# Editing a minibinder against ribosomal RNA methyltransferase E

The target is bacterial ribosomal RNA small subunit methyltransferase E, or possibly one domain of it: MPRFYIRPEFWDPKNLILCESESHHCLNVLRLKEGDEVSAFNGQGQEVQTEIEIAKKGQVQLKESHPIQSSKSKMQIALGQAIPKGKNMDLIIEKSTELGVSKIYPIISDRSIVRISSNELLKKQEKWQRVAIEACKQSGQNWLPEVKIPKKPEELFQFHQLEYDLLLIASLQKESKHFKEILSEYLGAHDQIEPSSVLMLIGPEGDFTPSEINLSMNFGFAPMTLGPIVLRSETAALFSLSILSYELS

The starting design is a 94-residue helical minibinder: MTRAENIDELSLTGEFLRWNQAIEGADKEQNVEEQRESLERAAGYARELGMPELEELEGLRDRVEYGNPDAEAALLEAIALIEAMVARLQAEEQ

Here is the predicted structure of the unmutated complex.
Amino acid sequence: MPRFYIRPEFWDPKNLILCESESHHCLNVLRLKEGDEVSAFNGQGQEVQTEIEIAKKGQVQLKESHPIQSSKSKMQIALGQAIPKGKNMDLIIEKSTELGVSKIYPIISDRSIVRISSNELLKKQEKWQRVAIEACKQSGQNWLPEVKIPKKPEELFQFHQLEYDLLLIASLQKESKHFKEILSEYLGAHDQIEPSSVLMLIGPEGDFTPSEINLSMNFGFAPMTLGPIVLRSETAALFSLSILSYELS
Amino acid sequence: MTRAENIDELSLTGEFLRWNQAIEGADKEQNVEEQRESLERAAGYARELGMPELEELEGLRDRVEYGNPDAEAALLEAIALIEAMVARLQAEEQ
Repeated sequence: MPRFYIRPEFWDPKNLILCESESHHCLNVLRLKEGDEVSAFNGQGQEVQTEIEIAKKGQVQLKESHPIQSSKSKMQIALGQAIPKGKNMDLIIEKSTELGVSKIYPIISDRSIVRISSNELLKKQEKWQRVAIEACKQSGQNWLPEVKIPKKPEELFQFHQLEYDLLLIASLQKESKHFKEILSEYLGAHDQIEPSSVLMLIGPEGDFTPSEINLSMNFGFAPMTLGPIVLRSETAALFSLSILSYELS
Repeated sequence: MTRAENIDELSLTGEFLRWNQAIEGADKEQNVEEQRESLERAAGYARELGMPELEELEGLRDRVEYGNPDAEAALLEAIALIEAMVARLQAEEQ
């Protein structure tokens, strides 16, 4: 059954209308017609399973149906991902969405890039948000992770540290600890109460610089080892999310 | 826009294109369209600055097209041309 996204601000279970781009995909790419079974979701846990009522170009209308609400995970895991060179950012977004990530913070860690206009960064954010939407369509996820506008590491450290109970940064430094040790120390400092939210930072190929790691520690990030073998950036991201999801569930 | 602002915008566009070509999404057609749009802006700034390289830059922009096997090479040449223009302009402003 094809799935379509309706932004939450336009979500009305009594008047479900696909936007222009989703209507084009429905009619022109998938070649669906009135009476064909479809579903729609809003990325905030709501889904309807219904059919095409009116196959109007640019404004497909779905038959009214009773919405289903998916539960939101009590553990919120966010990924800060240094944008890898090459083609792996889309894969990281797709697979982290499947793993239930709540937010993705793209990180500009290449030091040769000193300035990028806000308009260009917004275009990248919009592209990557669409990758997450498509991943939700394919996986049946009803909770859409927010993909934030790309930022430099120092901006991320400054502005988002207070949103998360536990702050982690992948590091090859000798002081880095395994997650179980970090969690044990956290529990000892918090009356054995587990964190409700975690931000995990993954560096580019070659890792975050020692300067970047040291700066992050001033903002409360704990350096975490991912084991004795150096992982590629996309592998490190998915491995970390799997550990966190499994250990904190 | 002032001459200084046009130089700055051309420089910003070159930096973005260099960064953007180093990262790739799965949607190759959209990647090429973003690159072409940025080159169109760069050509606009070069035009306002009266740059002799304008026609060469416009020719390279036109080759950055989805389905053209030379699009990546044309992009790299266009980026190098923008960087050379900016370096010259900045040296003249000293």

The target site combines loops around I83 and R115 with a helical face bearing E120, K123, K124, K127 and W128. Binder helix 1 lays F16, W19 and I23 against the hydrophobic parts, while helix 2 meets the charged edge.

All structures and binding effects described here come from computation, and none has been measured.

## Round 1: L12G/I23F/D62E

Binder L12 rests on target R115, I23 sits against target I83 and W128, and D62 has no steady partner. The predicted call: binding is down. No reliable pose emerges. Glycine may loosen the helix, or phenylalanine may crowd the site.

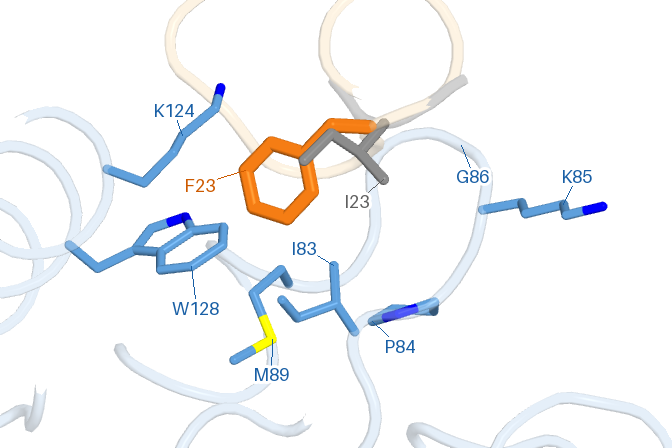
I23F overlaid on the earlier pose near target I83 and W128, with the old side chain gray, the new one orange and target residues blue. The close-ups each come from a single predicted structure, whose polar contacts are dashed; some don't hold up in repeat predictions, and the text doesn't count them.

## Round 2: D8E/F16R/E24L

Binder D8 pairs with target R115, F16 covers target I116 and E120, and E24 meets target G86 and K87. Should these edits be made, recognition is expected to deteriorate. The binder's placement becomes uncertain, perhaps because arginine replaces aromatic packing with charge.

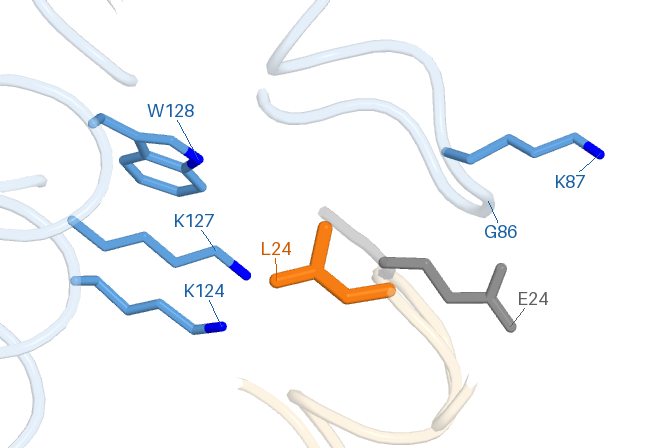
E24L on the earlier pose, near target G86, K87 and K124.

## Round 3: N20E/A22Y/G25E

Binder N20 hydrogen-bonds to target K124, A22 bonds backbone to backbone with target G86, and G25 grazes target D90 and K127. As for this variant, it is predicted to bind more loosely. Without a dependable pose, the cause stays open.

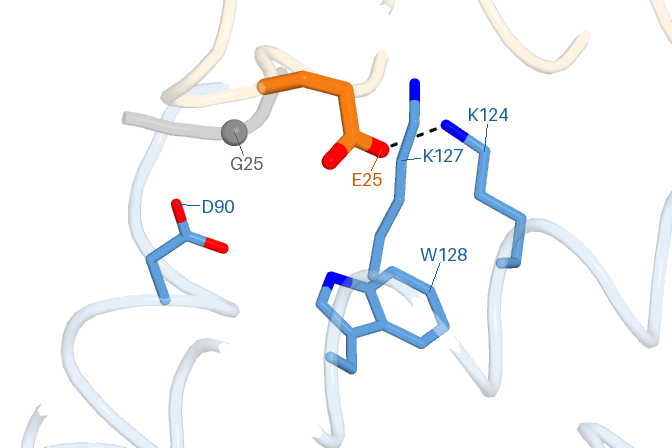
G25E near target D90 and K127.

## Round 4: A22D

Binder A22, the backbone partner of target G86, now changes alone. The computed call: binding is down. The pose is unresolved, but aspartate is a poor helix former and may disturb that backbone contact.

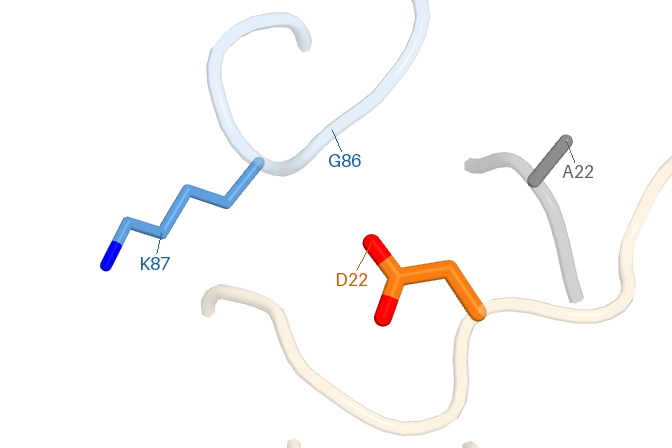
A22D on the earlier pose, beside target G86 and K87.

## Round 5: L12R/S38D/R41E

Binder L12 lies on target R115, while S38 brushes target E120 and R41 forms a salt bridge with it. With these edits, predicted recognition deteriorates. No clear pose remains, and like-charge repulsion at both target residues is a plausible cause.

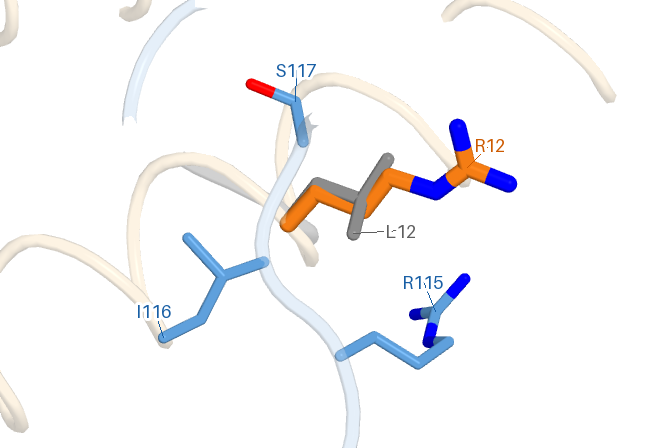
L12R on the earlier pose, beside target R115.

## Round 6: E15N/N31W/E34D

Binder E15 hydrogen-bonds to the backbone of target R115, N31 bonds to target K127, and E34 pairs with target K124. This variant is predicted to bind about as well as the best design so far, and is not kept.

The pose differs, however. Binder N15 hydrogen-bonds to target N214 and N218 and touches M217, while binder W31 and D34 lack steady partners. The tie therefore says little about the original site.

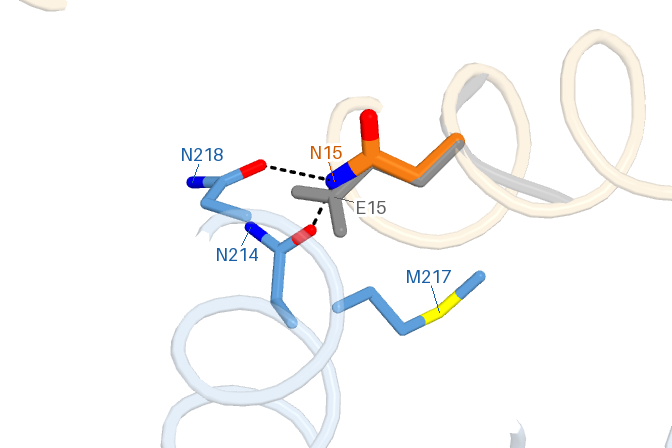
E15N near target N214, M217 and N218, with the old binder laid onto the new pose.

## Round 7: I23L/E24Y/D27E

Binder I23 contacts target I83 and W128, E24 meets target G86 and K87, and D27 skims target D90. The modelled call: binding is down. Placement is unreliable, possibly because leucine's shape fits poorly or tyrosine removes a useful charge.

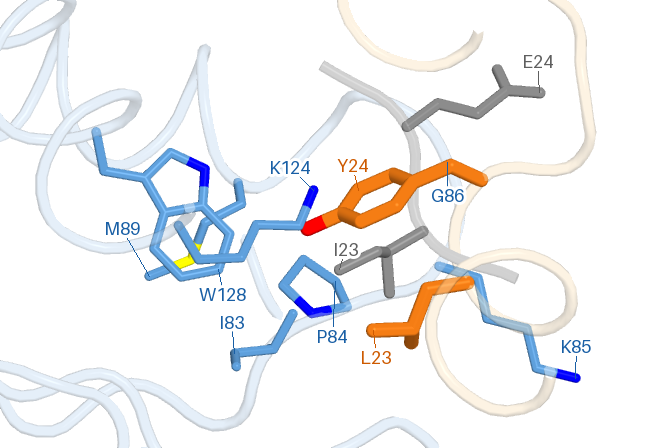
I23L/E24Y near target I83, G86 and W128.

## Round 8: D8E

Binder D8, in helix 1, forms a salt bridge with target R115. Should it be lengthened to glutamate, recognition is predicted to improve greatly. This replaces the starting design as the best design so far.

E8 itself has no steady contact. Binder A22 gains packing against target K85, I23 a backbone bond to target K87, and E24 a salt bridge to target K124. Binder E15 and E24 lose their earlier loop contacts. The binder may settle differently, though the contacts do not explain why. The result also suggests that F16R or E24L drove the loss in round 2.

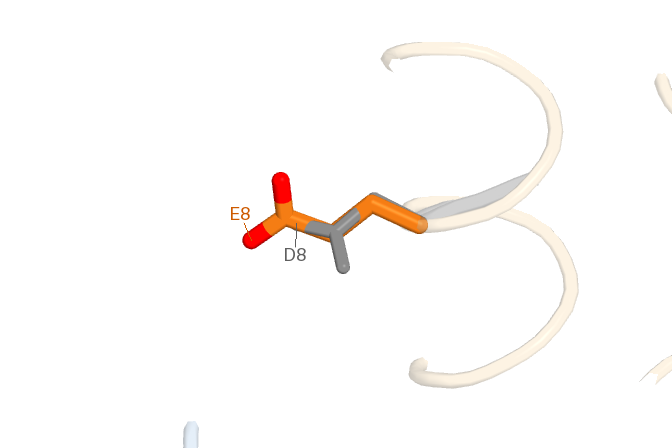
D8E, with the old binder laid onto the new pose and no target residue close enough to draw.

## Round 9: L12M/F16H/I23Y

Binder L12 touches target R115, F16 covers target I116 and E120, and I23 nestles against target I83 and W128. This combination is predicted to bind far more loosely, and has no trustworthy pose. Variants with phenylalanine, leucine and tyrosine at 23 have all lost ground, suggesting a shape preference, although each carried other edits.

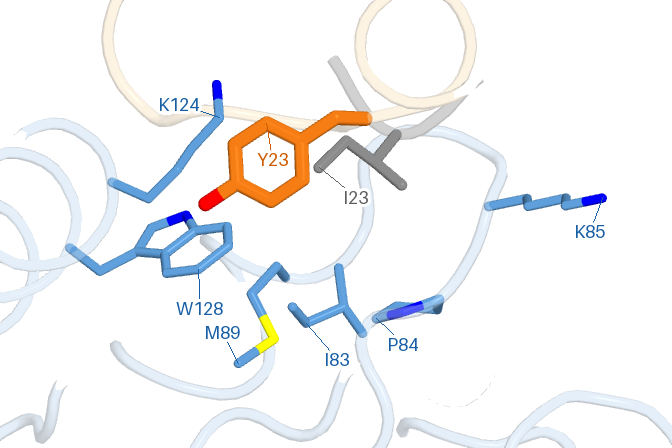
I23Y on the earlier pose, near target I83 and W128.

## Round 10: A22T/E37Q/S38R

Binder A22 meets target K85 and G86, E37 pairs with target K123, and S38 grazes target E120. The predicted call: binding is sharply down. The pose is uncertain. Branched threonine may strain helix 1, and glutamine cannot keep the salt bridge.

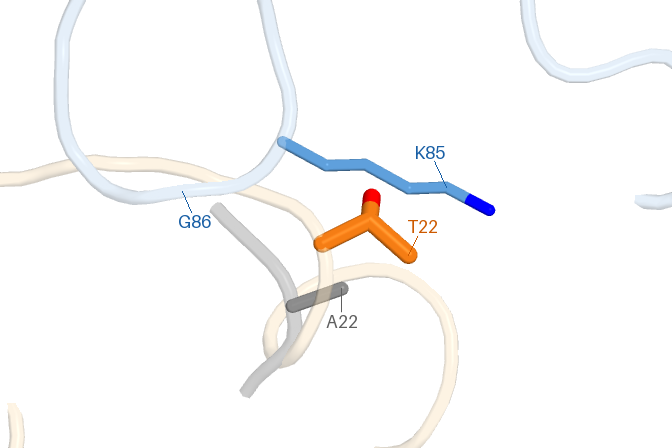
A22T on the earlier pose, beside target K85 and G86.

## Round 11: K28Y

Binder K28, in the loop after helix 1, forms a salt bridge with target D90. Should it become tyrosine, recognition is expected to deteriorate severely. No convincing pose is found. Because the edit stands alone, it suggests that this charge pair helps anchor the loop.

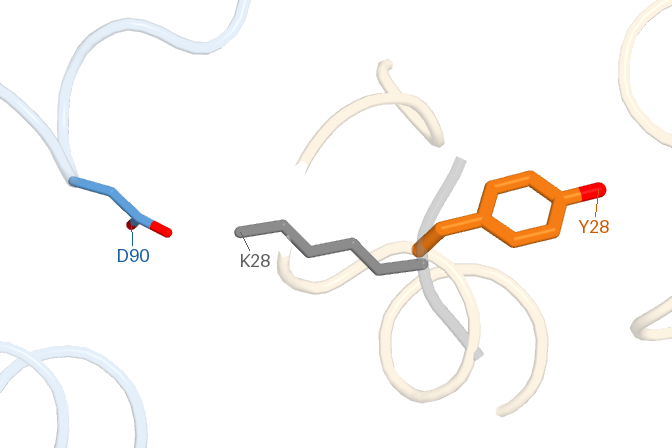
K28Y on the earlier pose, beside target D90.

## Round 12: F16Y/Q30E/A84V

Binder F16 lies on target I116 and E120, Q30 leans on target K127, and A84 in helix 4 has no steady partner. This variant is predicted to bind more tightly, and all three edits carry forward.

Y16 keeps its packing and adds contact with target K124, including a hydrogen bond. E30 still touches target K127 and pairs with target R130. V84 remains unengaged, and I23 loses its backbone bond to target K87. The new polar contacts plausibly help, but neither is tested alone.

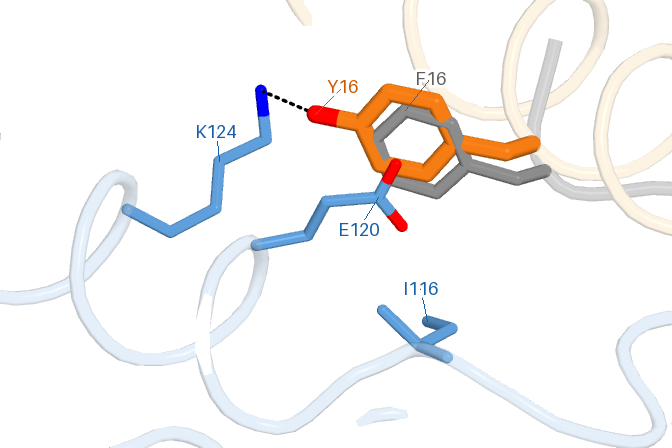
F16Y with target I116, E120 and K124.

## Round 13: G14A/N31D

Binder G14, in helix 1, has no steady contact, and N31 hydrogen-bonds to target K127. The computed call: binding is up, and both edits stay.

D31 now forms a salt bridge with target K127. Binder E15 bonds to the backbone of target V114, W19 reaches target I108, and I23 regains its backbone bond. The gain could reflect charge pairing, alanine steadying the helix, or both.

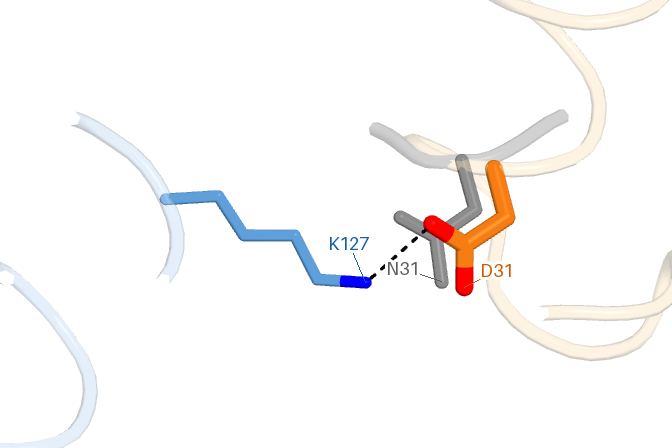
N31D beside target K127.

## Round 14: L12K/A22E/Q35H

Binder L12 rests on target R115, A22 meets target K85 and G86, and Q35 lacks a steady partner. With these edits, predicted recognition improves, and all three are kept.

E22 retains alanine's contacts and adds a salt bridge to target K85. K12 still lies against target R115, and H35 stays unengaged. Binder E8, S11 and E15 now bond to target R115, while E15 loses its bond to target V114 and W19 leaves target I108 and I113. Glutamate reaches farther and suits helices better than the aspartate of round 4, which may explain the contrast, though the surrounding sequence also differs.

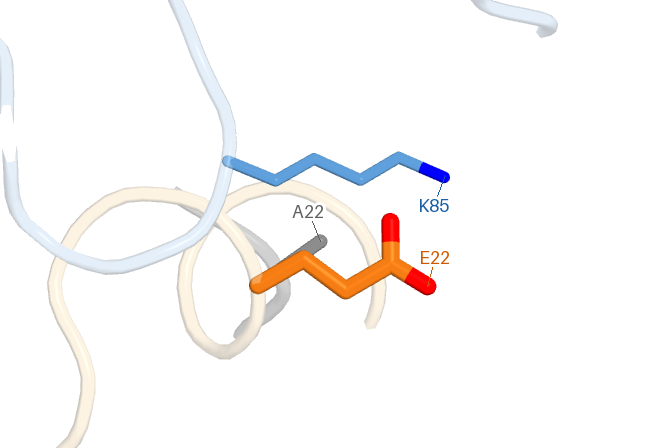
A22E beside target K85.

## Round 15: E15S

Binder E15 touches target V114 and holds target R115 by both a backbone hydrogen bond and a salt bridge. With serine here, the binder is predicted to hold more loosely.

S15 only brushes target I113. Binder S11 loses its bond to target R115, W19 shifts from target V114 to D110, and binder K12 and E22 approach like charges. Short, neutral serine probably cannot secure this target loop.

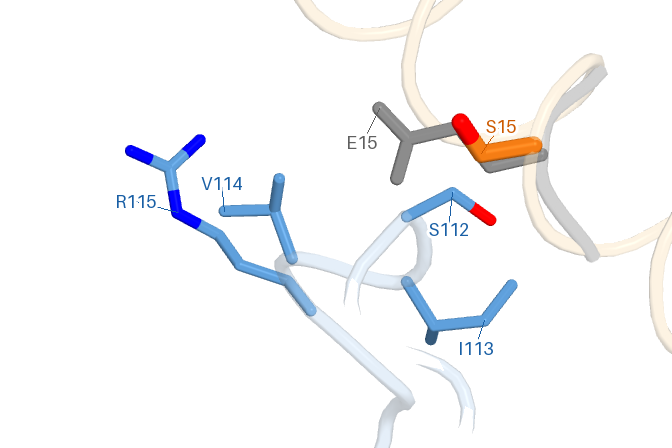
E15S near target I113, V114 and R115.

## Round 16: W19M/N20E

Binder W19 spans target I83, V114, I116 and K124, and N20 hydrogen-bonds to that lysine. The modelled call: binding is far down, with no reliable pose. Losing tryptophan's broad ring is a likely cause, but N20E also appeared in the weaker variant of round 3.

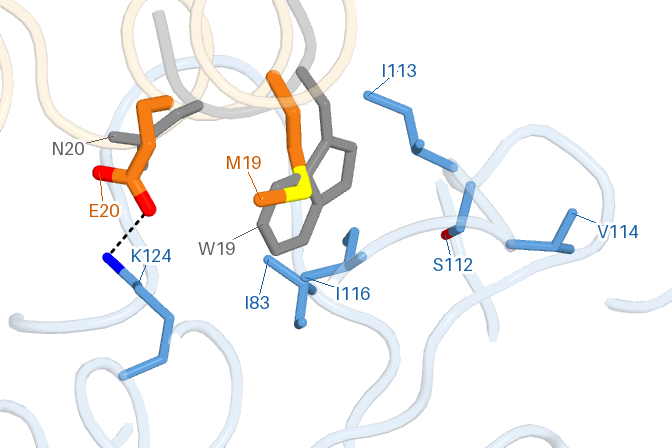
W19M/N20E near target I83, V114, I116 and K124.

## Round 17: E15R/K28L/R41M

Binder E15, K28 and R41 form salt bridges with target R115, D90 and E120, respectively. Should these edits be made, recognition is expected to deteriorate greatly.

All those bridges disappear. R15 rests on target S112, L28 grazes target K127, and M41 has no steady partner. Binder E8 and S11 also release target R115, and W19 shifts off target V114. Lost charge pairing is the likely reason, consistent with rounds 11 and 15.

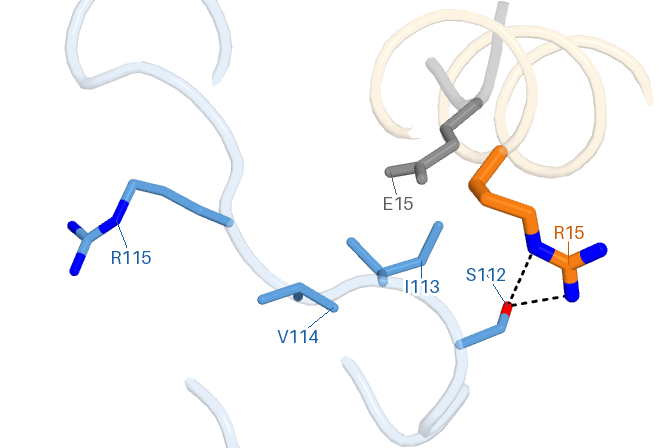
E15R near target S112 and R115.

## The final design: D8E/L12K/G14A/F16Y/A22E/Q30E/N31D/Q35H/A84V

The best design overall comes from round 14. Its interface is confidently modelled, and its predicted binding is far better than the starting design's.

Its sequence is: MTRAENIEELSKTAEYLRWNQEIEGADKEEDVEEHRESLERAAGYARELGMPELEELEGLRDRVEYGNPDAEAALLEAIALIEVMVARLQAEEQ

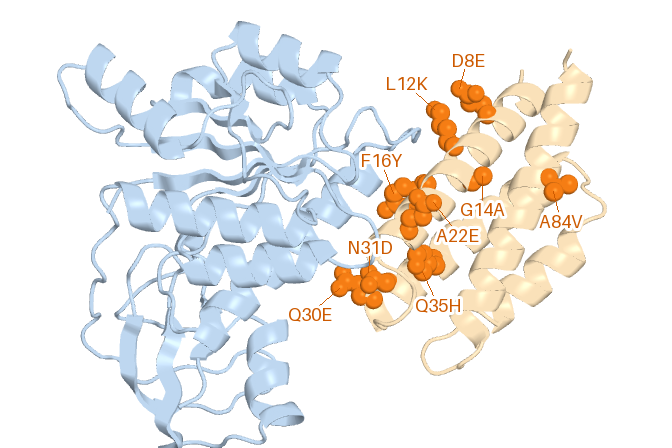
The final complex, with the target pale blue, the binder pale orange and the changed side chains as orange spheres.

## What this target wants from a binder

The predictions favor a hydrophobic center on binder helix 1: an aromatic ring at 16 against target I116, tryptophan at 19 between the target loops, and isoleucine at 23 against target I83 and W128. These preferences rest on contacts and combined edits.

Around that center, they favor complementary charges. Binder glutamates at 8 and 15 face target R115, and each is supported by a single edit, as is lysine at 28 opposite target D90. Binder E22 meets target K85, acids at 24, 30, 31, 34 and 37 line the target's basic helix, and binder R41 pairs with target E120.

They disfavor aspartate at binder position 22 and the loss of E15 or K28. Less certainly, they also argue against an aromatic ring at 23 or a smaller side chain at 19.